# Fitting a minibinder to a Streptomyces peptidoglycan-binding protein

The site on this Streptomyces peptidoglycan-binding protein poses a mixed chemical problem. A loop offers leucine and tryptophan side chains alongside backbone groups that need hydrogen-bond partners, while the next helix sets histidine and glutamate near another tryptophan. A binder has to cover the greasy parts without stranding the polar ones.

Target sequence: MPPSPASPTAPADEPTLRRHDSGPQVVDLQRRLAQLGLWTLPQRGRFDQHLDEAVQWFQAKYGVRGDPPGVYGPATRRRLESLTS

Starting binder: LNFNLSKKSKIAMRKFRRKLKKAGKLSKKELTKFLREMVREMRKNGVSTDEILDALMVSSWYLDDNYPKTFTVEEVNEIVGKVAEEVLQ

Co-folded model of the target and the binder:
Amino acid sequence: MPPSPASPTAPADEPTLRRHDSGPQVVDLQRRLAQLGLWTLPQRGRFDQHLDEAVQWFQAKYGVRGDPPGVYGPATRRRLESLTS
Amino acid sequence: LNFNLSKKSKIAMRKFRRKLKKAGKLSKKELTKFLREMVREMRKNGVSTDEILDALMVSSWYLDDNYPKTFTVEEVNEIVGKVAEEVLQ
Repeated sequence: MPPSPASPTAPADEPTLRRHDSGPQVVDLQRRLAQLGLWTLPQRGRFDQHLDEAVQWFQAKYGVRGDPPGVYGPATRRRLESLTS
Repeated sequence: LNFNLSKKSKIAMRKFRRKLKKAGKLSKKELTKFLREMVREMRKNGVSTDEILDALMVSSWYLDDNYPKTFTVEEVNEIVGKVAEEVLQ
């Protein structure tokens, strides 16, 4: 019996978000950054260069380690969600 | 973090910050006016829309850090956000 191929995807309820991603979870990221004063542009749910820069700024300001700069991964999400509602 | 804003952007932002310091009792109306003047100068000097949006975002962070008793985070977001929307029209 050959082994089944591994399932490919990250958990849907906490996806890593990065440049070029879009959708309601990007809107939620923008909304949470806005609560901290780090996002003042429209919350249109597009992960553009400005959101990349805002995530980098958040990571630097709050000492987040474990995710690439500008990437909203598990470590960055955990920190941001602990500071916001 | 490496916001390599152009010299033209830095000049406009420095003028904006100078206007903030010179204002006596800085109002929301004055802040809006100064932000619009900064954007207008940047546009006149050929600064790209993306760089103008970066400058607005950096300016909002500056306001939160340097004027926390004058404006709440929500007030800064509202004012800078409105100007950013104007830039995007």

All structures and binding changes here come from a computational model judging predicted interfaces, and none is measured.

The binder's N-terminal loop lies against the target's E53, Q56 and W57. Its helix 3 runs from the target's H50 to L38, and its helix 4 follows the target's loop past T40 and P42. Mutations are always in the binder, and each mutant is compared with the current lead, initially the starting design.

## The edges of the interface

The first mutant combines F to H at position 3, D to S at position 50 and V to A at position 73. Computed binding goes down sharply, and the model cannot place the binder reliably. In the lead, F3 rests on the target's E53, D50 hydrogen-bonds to its H50, and V73 grazes its A34–G37 stretch. This mutant cannot tell us which change matters most.

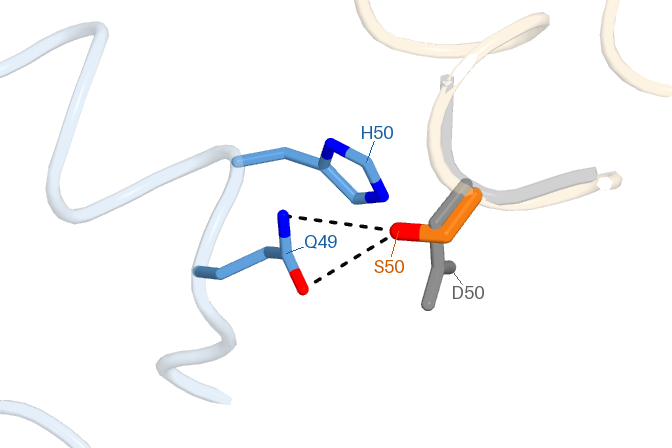
D to S at position 50 beside the target's Q49 and H50, with the old side chain gray, the new one orange and target residues blue. In every panel, a dashed line is a polar contact in that particular model; the text goes by what most predictions agree on, which may be fewer bonds.

With V to T at position 73 alone, predicted binding is weaker. Threonine has nearly valine's shape and brushes the same target residues, so the cost may come from putting a hydroxyl where a methyl suits the surroundings.

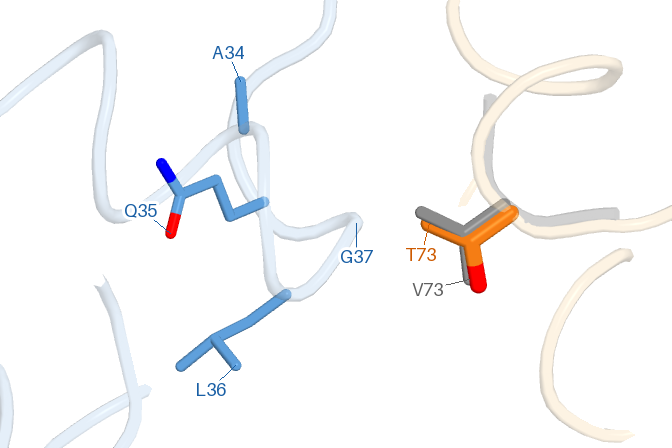
V to T at position 73, with the target's A34, Q35, L36 and G37.

D to W at position 64 also reduces predicted binding. The aspartate only skims the target's G37, and the much larger indole only skims L36, apparently finding little to bury itself against. Elsewhere, the binder's D50 loses its hydrogen bond to the target's H50.

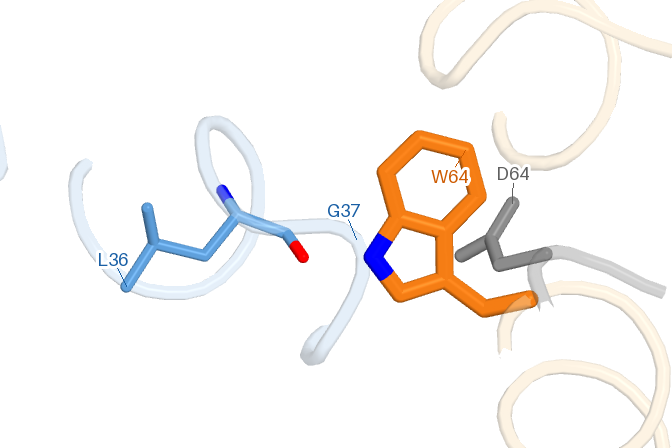
D to W at position 64, near the target's L36 and G37.

Pairing L to F at position 1 with F to R at position 3 is predicted to destabilize the complex. F1 keeps the leucine's contact with the target's W57 but loses Q56. Arginine might seem a natural partner for the target's E53, yet R3 makes no lasting contact where phenylalanine did. The D50 hydrogen bond goes too.

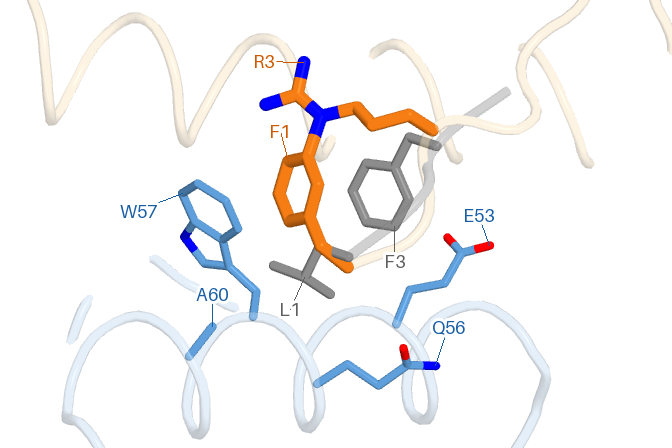
L to F at position 1 and F to R at position 3, with the target's E53, Q56, W57 and A60.

## Helices 3 and 4 against the target's loop

Next come N to V at position 2, L to V at position 26 and M to L at position 57. The modelled interface improves, and all three carry forward. V2 rests on the target's E53, whereas the asparagine had no regular partner. L57 covers the target's W39, L41 and H50 as methionine did, with a less flexible side chain, and position 26 stays out of contact. The credit cannot be divided, but the gain comes despite another loss of the D50 hydrogen bond.

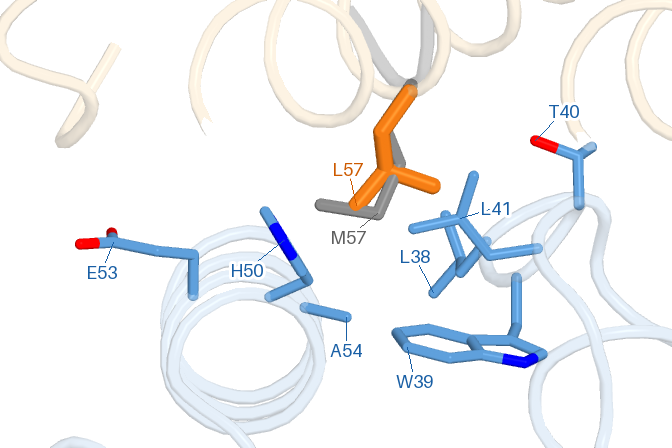
M to L at position 57, among the target's L38, W39, T40, L41, H50, E53 and A54.

W to L at position 61 with N to F at position 77 makes predicted binding far weaker, leaving no dependable docking arrangement. In the lead, W61 lies against the target's L38, A54 and W57 and hydrogen-bonds to the L38 backbone, while N77 bonds to the target's A34 backbone. Neither new side chain can donate a hydrogen bond, a plausible reason for the drop.

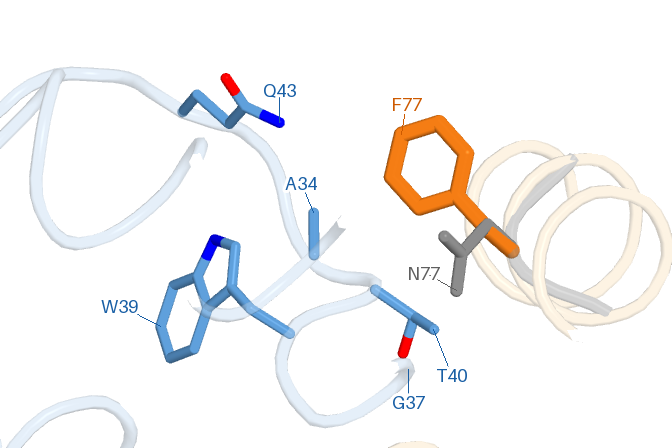
N to F at position 77, overlaid on the lead's pose, with the target's A34, G37, W39, T40 and Q43.

For W to Y at position 61 with G to T at position 81, computed binding goes up, and this mutant becomes the current lead. Tyrosine gives up the target's A54 but keeps ring contacts with L38 and W57 and the bond to the L38 backbone. Where glycine hardly reached the target's T40, T81 hydrogen-bonds to its backbone, including a main-chain to main-chain link. The binder's D50 regains its bond to H50, while its D54 loses one to Q49 and its L57 leaves H50. The new bonds to T40 are an appealing explanation, though neither mutation is tested alone.

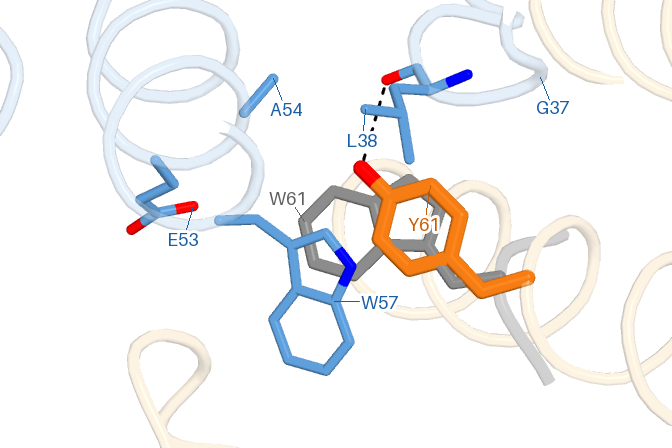
W to Y at position 61, with the target's G37, L38, E53, A54 and W57.

After A to V at position 84, the modelled interface deteriorates severely, with no trustworthy placement. Alanine sits directly against the target's L41, and I suspect there is no room for two more methyl groups.

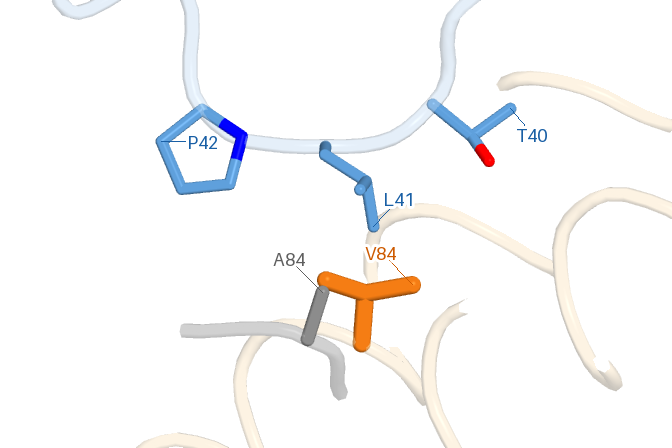
A to V at position 84, facing the target's T40, L41 and P42.

## The polar contacts and their neighbours

Another mutant carries V to Y at position 2, D to K at position 50 and D to L at position 54. Predicted binding is greatly reduced, and the binder's position becomes uncertain. Both aspartates hydrogen-bond to the target's H50 in the lead, so reversing one charge and removing the other probably dismantles that pairing. Tyrosine may also be too large where V2 now meets the target's Q56 and W57.

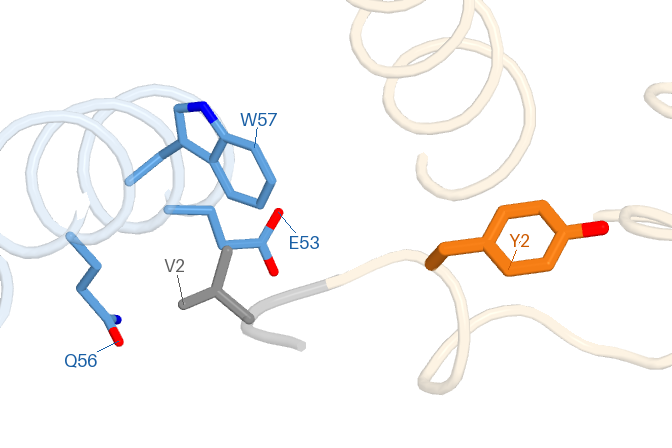
V to Y at position 2, overlaid on the lead's pose, with the target's E53, Q56 and W57.

Combining Y to L at position 61, N to V at position 77 and T to Y at position 81 is predicted to destabilize the complex strongly. No clear binding mode emerges. The original residues bond to the target's backbone at L38, A34 and T40, respectively. Leucine and valine cannot supply those side-chain bonds, and tyrosine may crowd the close approach to T40.

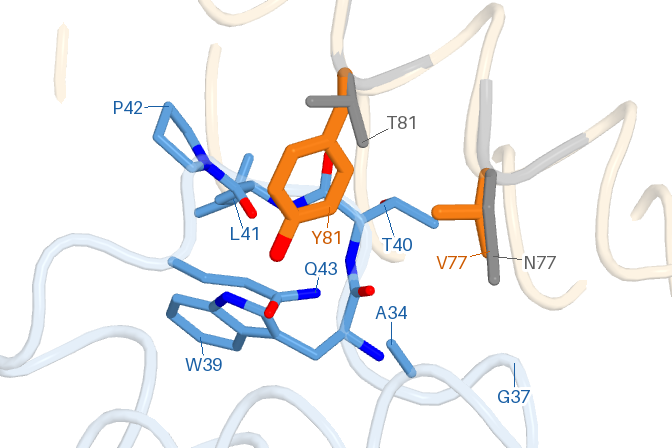
T to Y at position 81 and N to V at position 77, overlaid on the lead's pose, with the target's A34, G37 and W39 through Q43.

On its own, V to A at position 73 sends computed binding steeply down, and the model no longer settles on a complex. Valine's light touch on the target's A34–G37 hardly explains so much. Taken with the threonine result, this suggests the position needs valine's full nonpolar bulk, perhaps to support the binder's own helices.

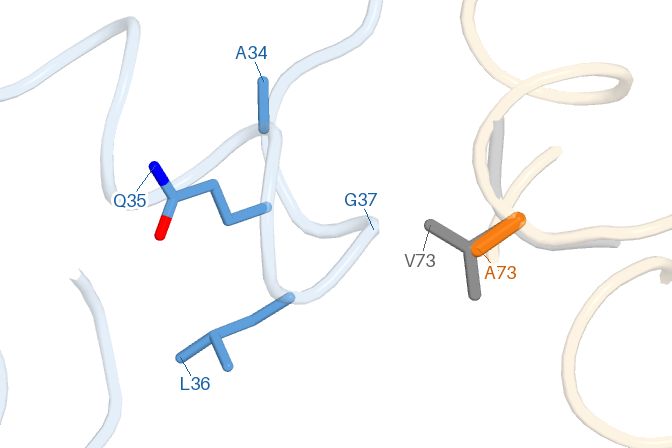
V to A at position 73, overlaid on the lead's pose, with the target's A34 through G37.

Predicted binding is much weaker with S to Q at position 60 and T to N at position 81, and the docking is unresolved. S60 and T81 both hydrogen-bond to the target's T40 in the lead. The amides could bond too, but probably have the wrong reach for a spot served by short hydroxyl side chains.

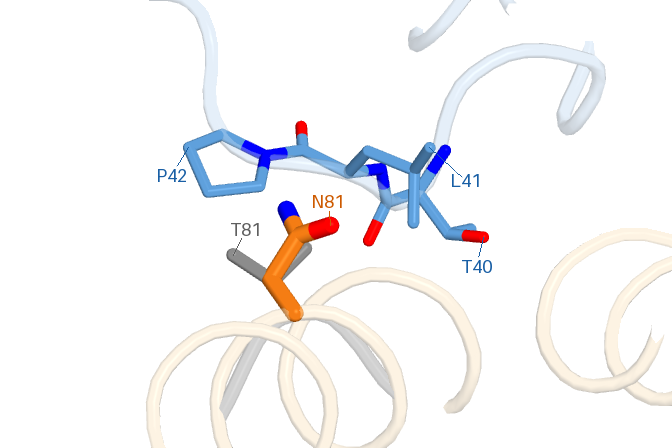
T to N at position 81, overlaid on the lead's pose, with the target's T40, L41 and P42.

## The N-terminal loop and the face of helix 3

N to K at position 4 improves predicted binding and is kept in the lead. Neither residue touches the target consistently, so the contacts do not explain the gain. A longer-range charge effect or a change in the binder's loop is possible.

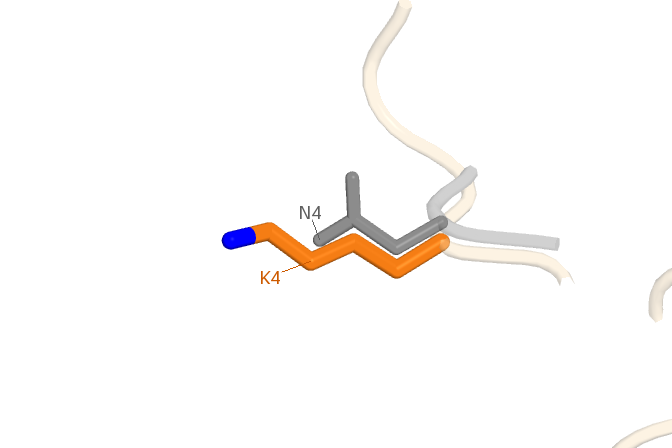
N to K at position 4, with no target residue close enough to draw.

With S to R at position 60, V to I at position 80 and L to M at position 88, the modelled interface deteriorates badly and has no reliable geometry. S60 and V80 both sit against the target's T40 in the lead, and L88 against its P42 and R44. Enlarging two neighbours of T40 may overfill that space, although no mutation is isolated.

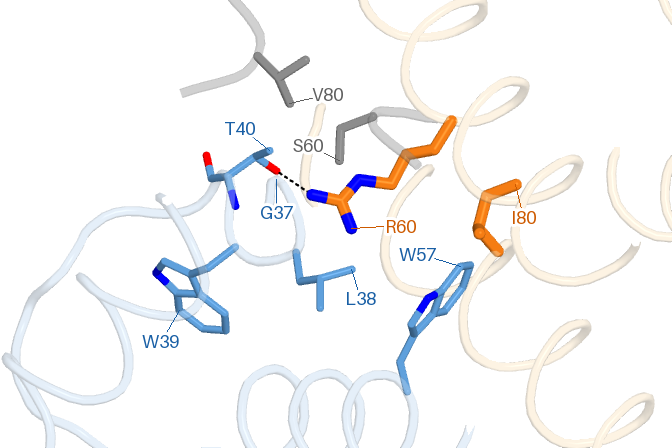
S to R at position 60 and V to I at position 80, with the target's G37 through T40 and W57.

L to A at position 57 with S to A at position 60 brings a large fall in computed binding, again without a convincing placement. The pair removes most of the side chain covering the target's W39 and L41, along with the hydroxyl that bonds to T40. Either loss could matter.

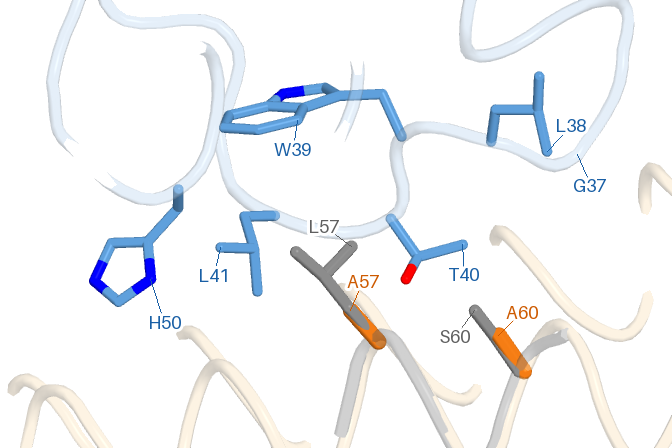
L to A at position 57 and S to A at position 60, overlaid on the lead's pose, with the target's G37 through L41 and H50.

For D to N at position 54, predicted binding is far weaker. The contacts would suggest otherwise: asparagine keeps the bond to the target's H50 and replaces a like-charge encounter with E53 by a hydrogen bond, while the binder's L57 gains contact with T40. The negative charge may matter, but these contacts do not account for the result.

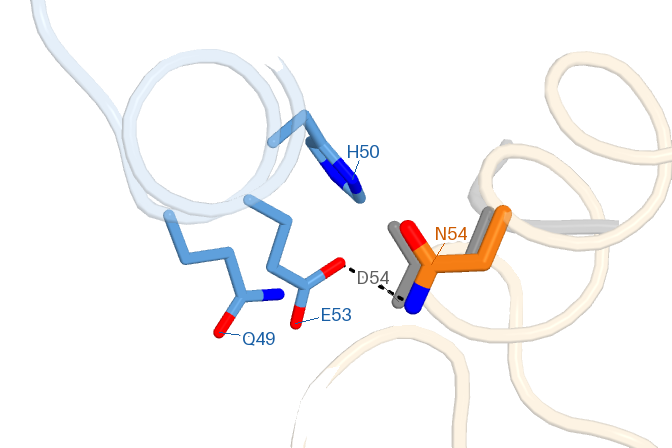
D to N at position 54, with the target's Q49, H50 and E53.

## What the target wants

The best design is the lead that gained K4, which also carries V2, V26, L57, Y61 and T81. Its predicted binding is far stronger than the start's, and its interface is modelled with confidence.

Final binder: LVFKLSKKSKIAMRKFRRKLKKAGKVSKKELTKFLREMVREMRKNGVSTDEILDALLVSSYYLDDNYPKTFTVEEVNEIVTKVAEEVLQ

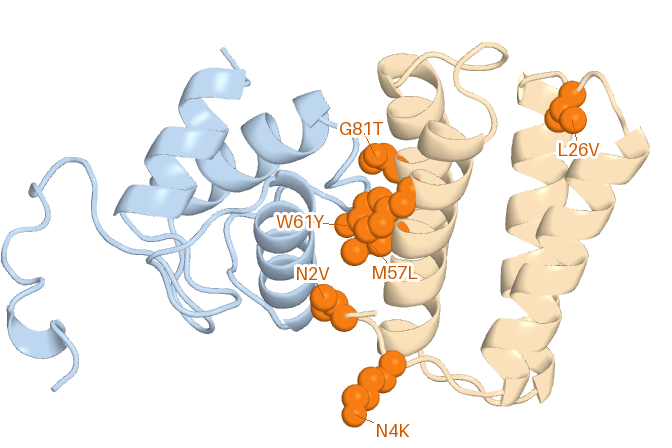
The final complex, with the target pale blue, the binder pale orange and side chains that differ from the start as orange spheres.

The predictions favor a binder that satisfies the target's backbone: an aromatic donor at position 61 for L38, asparagine at 77 for A34, and short hydroxyl side chains at 60 and 81 around T40. Nonpolar residues surround these bonds, with L53 and L57 over the target's L41, V80 against T40, L88 on P42, and V2 and F3 along the target's E53–W57 helix. Aspartates at 50 and 54 face the target's H50, and lysine is preferred to asparagine at 4.

Single mutants argue most clearly for keeping valine at 73, alanine at 84 and aspartate at 54, and against tryptophan at 64. The combined mutants suggest avoiding extra bulk around the target's T40 and purely nonpolar replacements for the backbone-bonding side chains.